# Redesigning a minibinder for ribosomal protein uS8

Our target is small ribosomal subunit protein uS8 from Candidatus Deianiraea vastatrix.

Target sequence: MSISDFVVRLKNHKSDAFSVCSVKNSNIVKASLDILIKSGFILWYKQSDNSRIIDVCINIDSDGKNPMMSAYAVTKPSKKIYKSVDQIRLMMKKIPFRLVVVSTSKGLLSGYDAIKMNIGGEILFVV

Starting minibinder: SKEEELAELRKELSVFEAVAEHGYSEEVLKFHLEVFGSPGPPLSKATTKRVIKAYRKRIKELE

Here is the predicted structure of the unmutated complex.
């Protein structure tokens, strides 16, 4: 599944039960979920018995608000967006308090960690 | 089965009850990983209480 499909599925998930949001299992999806869980956007994820599906529990607040509701994909297969460390700094100044997820040679990193490690990469999505 | 679902929900609830009681100690983070297979999130006390309440409500609905 594309990053765009992944982000759309999580951002549109409704909070009316412990019905999990199911996403396709891939290395990029799992790495993205690890960043999201560490940032407090999801409570847990489990790989289903099928192993092709990951079940995700989003950290929906008491008002039923999905913390990912404003998330959007930046990169597309047809137009990948790469940024240097300095460009990531500029991007983050323009969108303060947002999580930027970057694909780098060191793996997926938050924008903050990419800057800290002085490494640029492909901008996958913002939350 | 319904009994398997309830057992799983109670196990998951126990993780968040441990968070509420002990905070994010190394043991609680290990417990989260054991139960879910994923690392634990940074939860506030308010969020932890809400999650516990949601689990208890869900368990009660299935009992």

Every structure and outcome we discuss is computed, and none is measured in an experiment.

## Round 1: Phe31Leu

We begin in the binder's second helix with Phe31Leu, where the phenylalanine has no lasting contact with the target. The swap is predicted to stabilize the complex, and we carry it forward. Leucine makes no lasting contact either, so the contacts don't explain the gain.

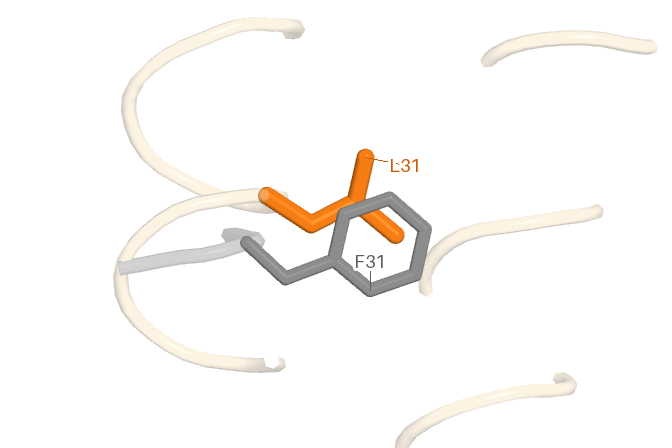
The binder's Phe31Leu, with the old side chain gray and the new one orange; target residues, blue in close-ups, are too distant to appear here. These views use one predicted model apiece and draw its polar contacts as dashes; the text follows the consensus of the predictions, so the two can differ.

## Round 2: Phe36Leu + Pro41His

Now take a pair, Phe36Leu + Pro41His. The binder's Phe36, in helix 2, rests on target Trp44, while its loop residue Pro41 lies against target Ile37 and Leu43. Computed binding goes down sharply from the best design so far, and we keep neither swap.

The binder can no longer be placed reliably on the target. Losing an aromatic face could be responsible, as could losing a rigid proline, but we can't separate the two.

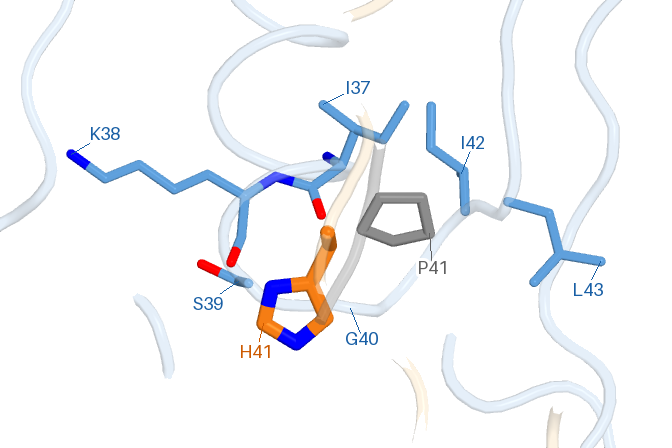
The binder's Pro41His, laid onto the earlier pose, near target Ile37, Lys38, Gly40 and Leu43.

## Round 3: Ala54Arg

Let's move to the binder's third helix for Ala54Arg. The alanine sits against the ring of target Phe18. This variant is superior by the score and becomes the best design so far.

Arginine keeps the contact with that ring, while binder Arg50 loses its hydrogen bond to target Asn59. Perhaps the longer side chain covers more surface, though no new partner appears to confirm that.

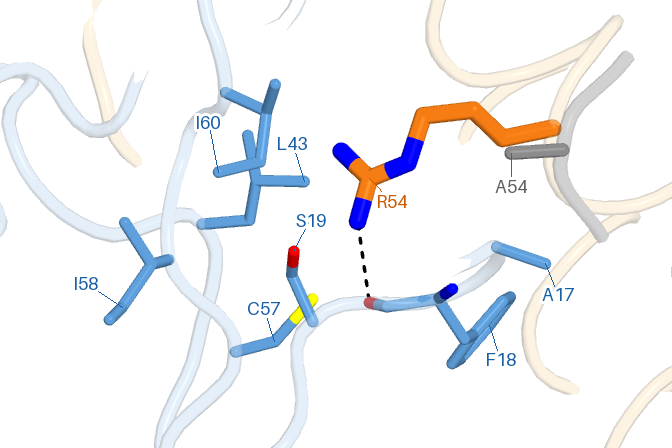
The binder's Ala54Arg, with target residues including Ala17, Phe18 and Ile60.

## Round 4: Arg58Tyr

One turn along the same helix, Arg58Tyr changes another binder residue that leans on target Phe18. The swap is predicted to destabilize the complex severely, so we drop it.

No dependable arrangement of the two proteins emerges. You might expect two aromatic rings to pair well, but a stiff tyrosine may not fit where a flexible, positively charged chain does.

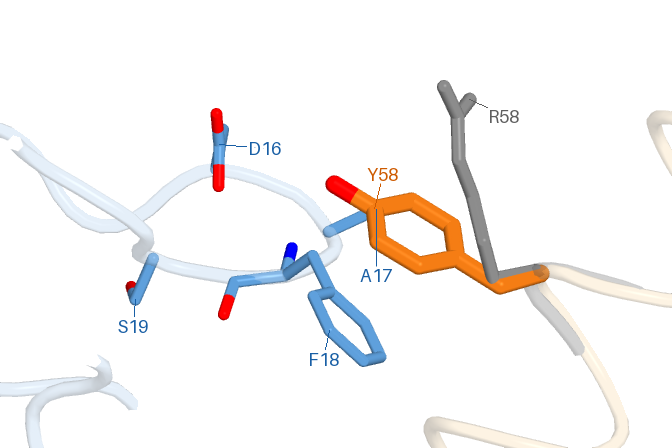
The binder's Arg58Tyr, overlaid on the earlier pose, beside target Asp16, Ala17, Phe18 and Ser19.

## Round 5: Ser14Ala + Thr48Val

Ser14Ala + Thr48Val removes a hydroxyl from each of the binder's first and third helices. Neither original residue consistently touches the target. Computed binding goes down, and the pair is set aside. The replacements also stay out of contact, leaving us no direct explanation at the interface.

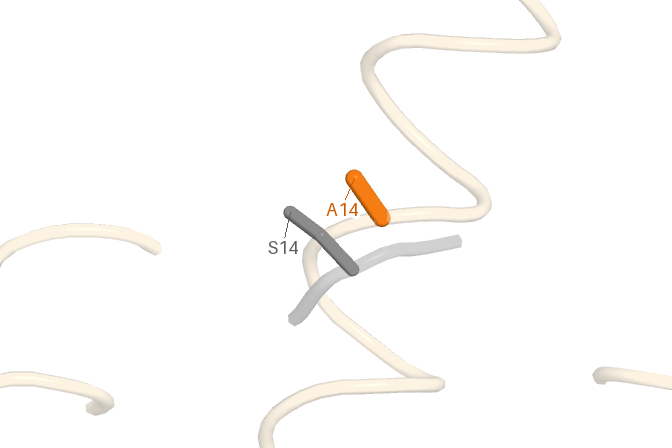
The binder's Ser14Ala, with no target residue near enough to draw.

## Round 6: Leu9Tyr + Phe36Met

Next comes Leu9Tyr + Phe36Met. Binder Leu9, in helix 1, meets target Phe18, and binder Phe36 lies against target Trp44 and Lys46. By the score, the result is far inferior to the best design so far, which stands.

The docking is too uncertain to show new contacts. Tyrosine may crowd the leucine's site, or methionine may be a poor substitute for a flat ring.

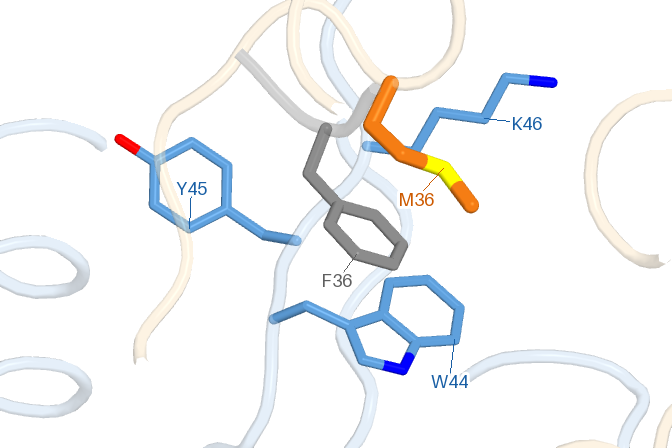
The binder's Phe36Met beside target Trp44, Tyr45 and Lys46.

## Round 7: Ser38Gln

Consider Ser38Gln, in the loop after the binder's second helix. The serine nestles against target Tyr45 and hydrogen-bonds to its backbone. With glutamine, computed binding goes down steeply, so serine stays.

We get no trustworthy placement for this variant. Glutamine can form hydrogen bonds too, but so close to the target's backbone there is probably room only for a short side chain.

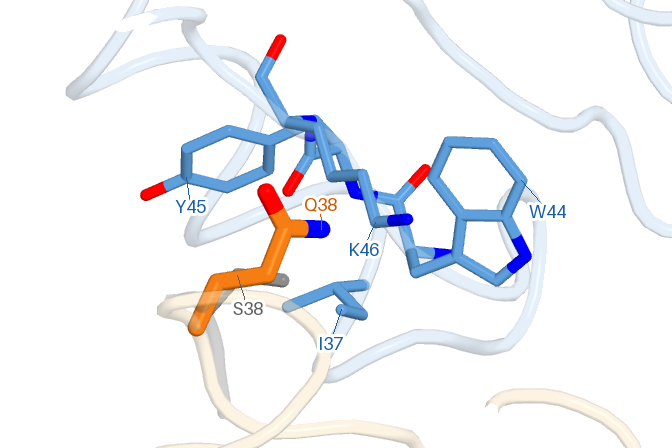
The binder's Ser38Gln, set on the earlier pose, with target Ile37, Trp44, Tyr45 and Lys46.

## Round 8: Pro42Glu

Farther along the binder's loop, Pro42Glu replaces a proline that rests against target Lys38. What does an acid do beside that lysine? It is predicted to destabilize the complex greatly, and we discard it.

Glutamate forms no salt bridge or other persistent contact, although binder Arg50 regains its hydrogen bond to target Asn59. Proline likely supplies both a packing surface and a backbone shape that glutamate lacks.

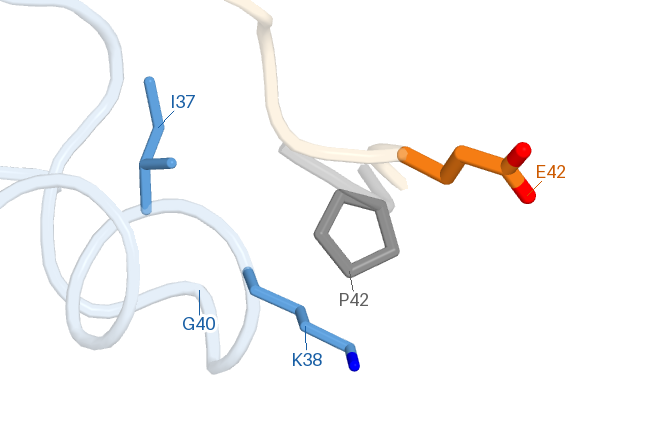
The binder's Pro42Glu near target Ile37, Lys38 and Gly40.

## Round 9: Phe16Trp

Back in the binder's first helix, Phe16Trp enlarges a ring that presses on target Trp44. The variant is inferior by the score, and we retain phenylalanine.

The new tryptophan only grazes target Leu43 and Trp44. It seems the larger ring can't settle as closely as the smaller one.

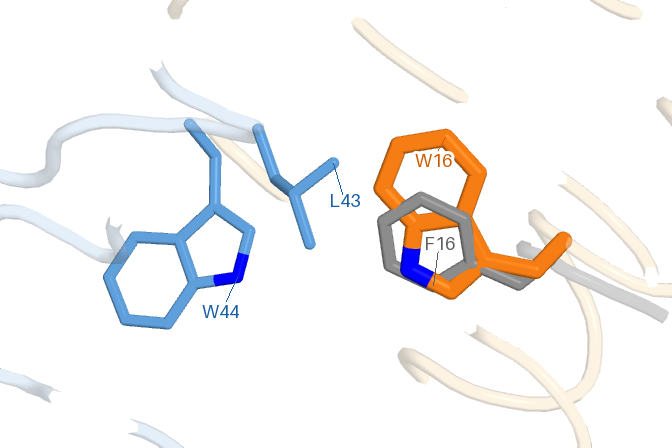
The binder's Phe16Trp beside target Leu43 and Trp44.

## Round 10: Glu61Ala

Near the end of the binder's third helix, Glu61Ala trims a glutamate that just brushes target Ala17. Computed binding is essentially unchanged, and the best design so far stays as it is. Alanine has no regular partner on the target, which suggests that the faint contact contributes little.

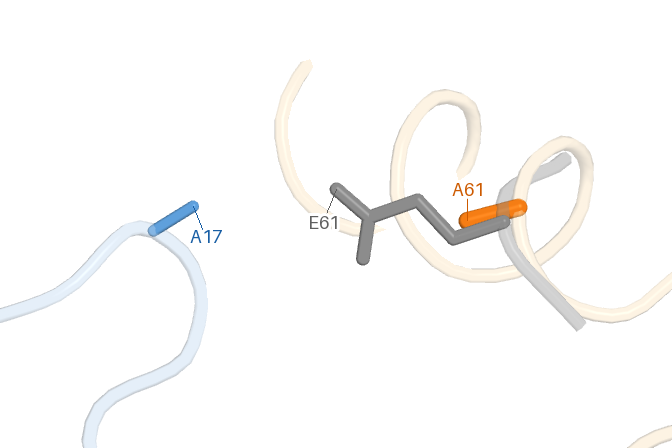
The binder's Glu61Ala with target Ala17.

## Round 11: His32Trp

His32Trp takes us to the binder's second helix, where histidine lightly touches target Leu43 and Trp44. Computed binding goes up by a wide margin, and we adopt the swap.

Tryptophan itself still only skims those two residues. Around it, though, binder Glu12 now lies against target Trp44 and binder Arg54 against target Ile60, while the binder's own Leu43 loses contact with the target's Leu43. The bigger ring may therefore act indirectly, by adjusting how the binder sits.

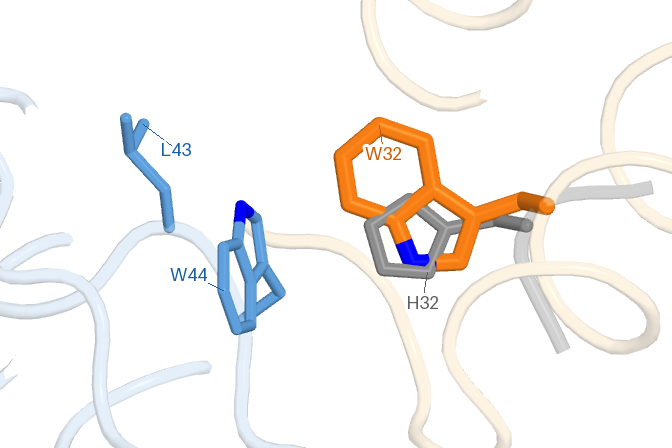
The binder's His32Trp next to target Leu43 and Trp44.

## Round 12: Val19Ile

Val19Ile adds one carbon to a residue in the binder's first helix that has no sustained contact with the target. The result is far inferior by the score, so valine remains.

Isoleucine doesn't engage the target either, but target Leu43 trades partners, losing binder Pro41 and regaining binder Leu43. That partly reverses the shift we just saw, and hints that added bulk within the binder can displace its loop.

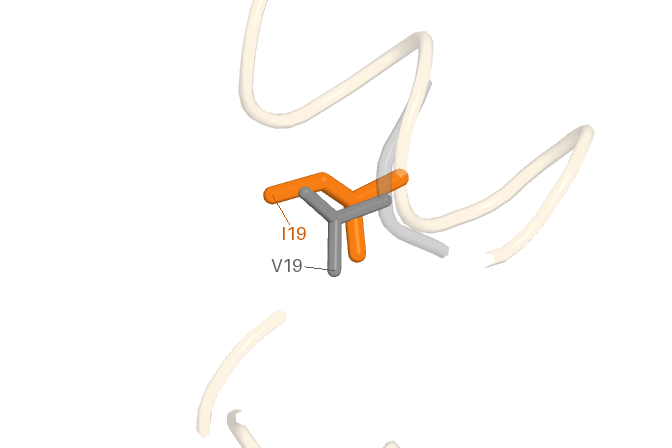
The binder's Val19Ile, with no target residue within drawing range.

## Round 13: Val35Pro + Phe36Tyr

Val35Pro + Phe36Tyr changes two neighbors in the binder's second helix. The valine just reaches target Lys46, and the phenylalanine sits on target Trp44 and Lys46. Together the swaps are predicted to destabilize the complex strongly, and both are dropped.

No convincing bound structure results. Proline is a natural suspect because it interrupts a helix's hydrogen bonding, but tyrosine's added hydroxyl could also contribute.

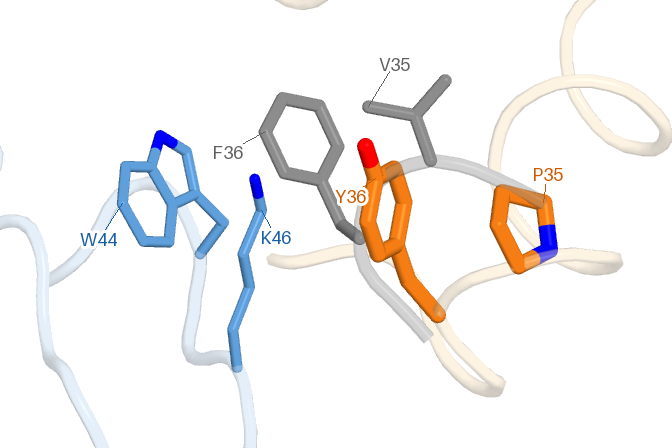
The binder's Val35Pro + Phe36Tyr, laid onto the earlier pose, with target Trp44 and Lys46.

## Round 14: Arg50Tyr

In the binder's third helix, Arg50Tyr replaces an arginine lying along a target loop at Asp61 and Ser62. Computed binding goes down a long way, and we keep arginine.

Notice that tyrosine preserves both contacts and even adds a hydrogen bond to the backbone of target Asp61. What it lacks is a positive charge near that aspartate, which plausibly matters more.

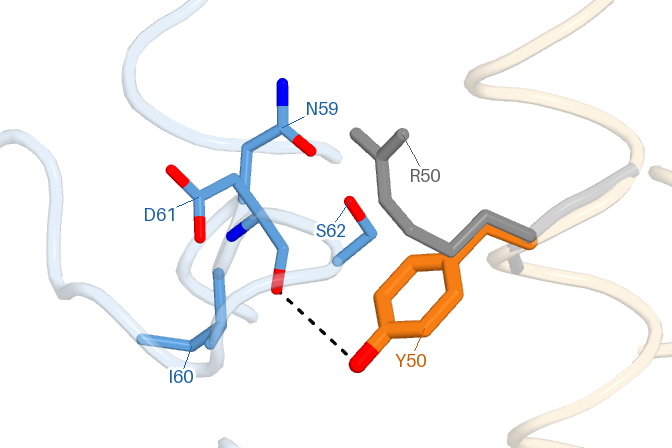
The binder's Arg50Tyr beside target Asn59, Ile60, Asp61 and Ser62.

## Round 15: Gly40Ala + Arg58Lys

Now we have Gly40Ala + Arg58Lys. The glycine, in the binder's loop, brushes target Ile37, and the arginine, in helix 3, leans on target Phe18. The pair is predicted to stabilize the complex, and both swaps join the best design so far.

Alanine still only brushes its partner, and lysine's contact with the ring is faint. However, binder Pro39 gains contacts with target Ile37 and Tyr45. Alanine may steady the loop while lysine preserves a flexible positive chain, but we can credit neither alone.

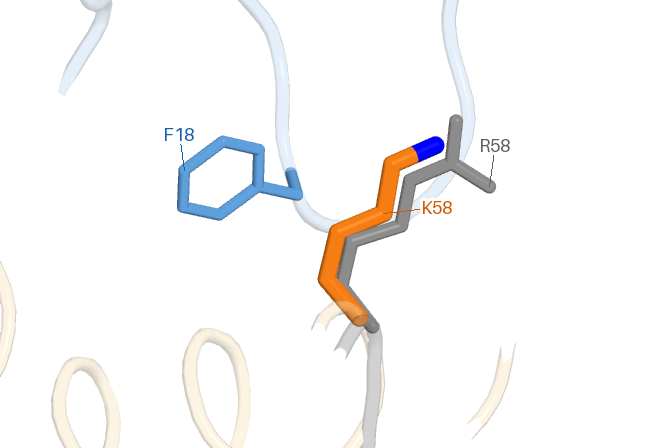
The binder's Arg58Lys with target Phe18.

## Round 16: Phe36Tyr + Arg50Ala

Phe36Tyr + Arg50Ala revisits two binder sites: the helix 2 ring on target Trp44 and Lys46, and the helix 3 arginine on target Asp61 and Ser62. By the score this variant is greatly inferior, and we leave it behind.

Tyrosine holds the ring's contacts, but alanine no longer reaches the target. Binder Glu12, Pro39 and Pro42 also lose their packing against target Lys46, Ile37 and Gly40, respectively. A cost for removing the positive charge would agree with round 14, though tyrosine may share the blame.

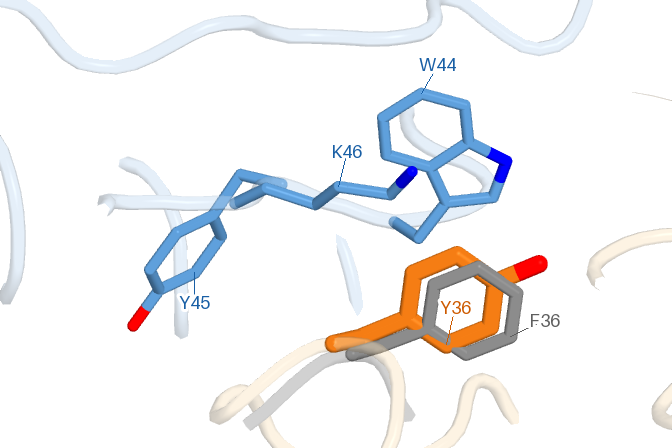
The binder's Phe36Tyr near target Trp44, Tyr45 and Lys46.

## Round 17: Ser38Leu

With Ser38Leu we return to the binder's loop serine, which touches target Tyr45 and hydrogen-bonds to its backbone. The swap is predicted to destabilize the complex heavily and is not kept.

The binder's position becomes uncertain. Leucine adds bulk and has no hydroxyl, so it probably both crowds the site and forfeits the bond.

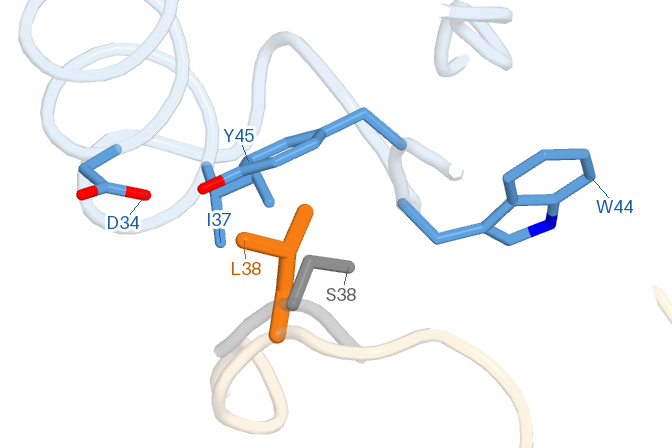
The binder's Ser38Leu, overlaid on the earlier pose, with target Asp34, Ile37, Trp44 and Tyr45.

## Round 18: Glu12Asp

Glu12Asp shortens an acid in the binder's first helix. The glutamate lies against target Trp44 and Lys46 and forms a salt bridge with that lysine. Computed binding holds about level, and we stay with glutamate.

Aspartate gives up the packing but keeps the salt bridge, so charge appears to be this position's main contribution.

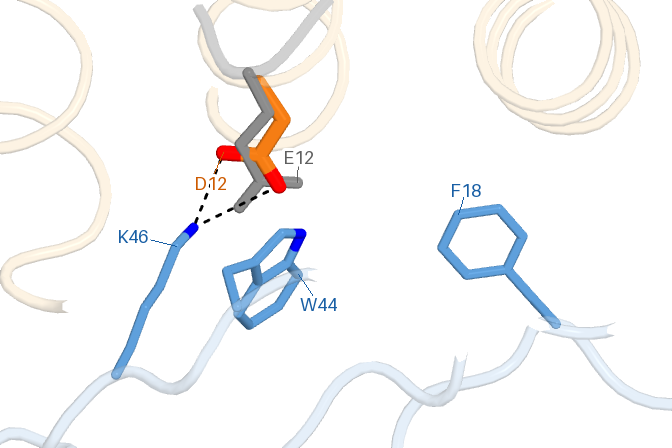
The binder's Glu12Asp with target Phe18, Trp44 and Lys46.

## Round 19: Ser38Trp

Ser38Trp puts an aromatic side chain in place of the binder's loop serine, the one bonded to the backbone of target Tyr45. It is far inferior by the score to the best design so far, and serine stays.

Again we have no credible docking to inspect. Polar, aliphatic and aromatic replacements have all fared badly here, and all are larger than serine, which points to a tight space.

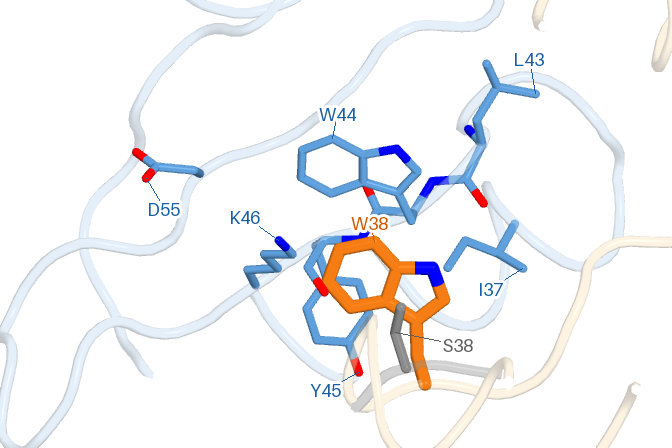
The binder's Ser38Trp, placed on the earlier pose, among target residues including Ile37, Trp44, Tyr45 and Lys46.

## The overall best design

The best design comes from round 15 and carries Phe31Leu + His32Trp + Gly40Ala + Ala54Arg + Arg58Lys. It is far superior to the start by the score, and its interface is predicted with confidence.

Final sequence: SKEEELAELRKELSVFEAVAEHGYSEEVLKLWLEVFGSPAPPLSKATTKRVIKRYRKKIKELE

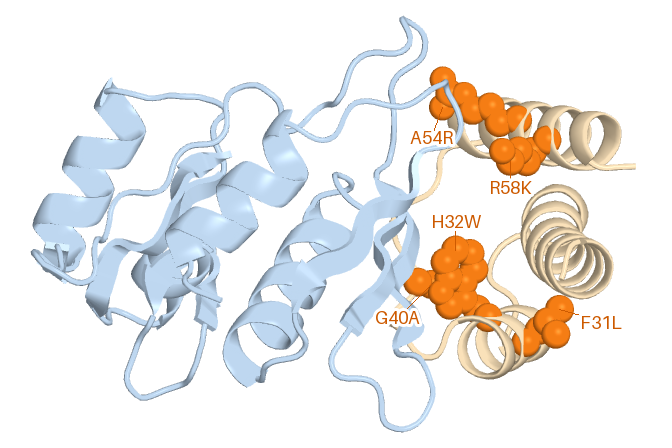
The whole final complex, with the target pale blue, the binder pale orange and the side chains that differ from the start as orange spheres.

## What this target wants from a binder

The predictions favor aromatic side chains around the target strand running from Leu43 to Lys46. Binder Phe16 and Phe36 rest on target Trp44, binder Tyr55 hydrogen-bonds to it, and binder Trp32 helps despite its light touch. Binder acids at positions 8 and 12 pair with target Lys46, and either acid serves at 12.

In the binder's loop, they favor little Ser38 against the backbone of target Tyr45, with prolines at 39, 41 and 42 covering the surface around target Ile37, Lys38 and Leu43.

In the binder's third helix, they favor Arg50 beside target Asp61, along with Arg54, which in the final model hydrogen-bonds to the backbones of target Ala17, Ile60 and Asp61. Binder Val51 meets target Leu43, and binder Leu9 and Tyr55 cover target Phe18.

As for what to avoid in the binder, the predictions argue against enlarging Ser38, Phe16 or Val19, trading Pro42 for glutamate, removing Arg50, or putting tyrosine at 58. They also favor leaving Phe36 alone, although we have only seen it changed alongside another swap.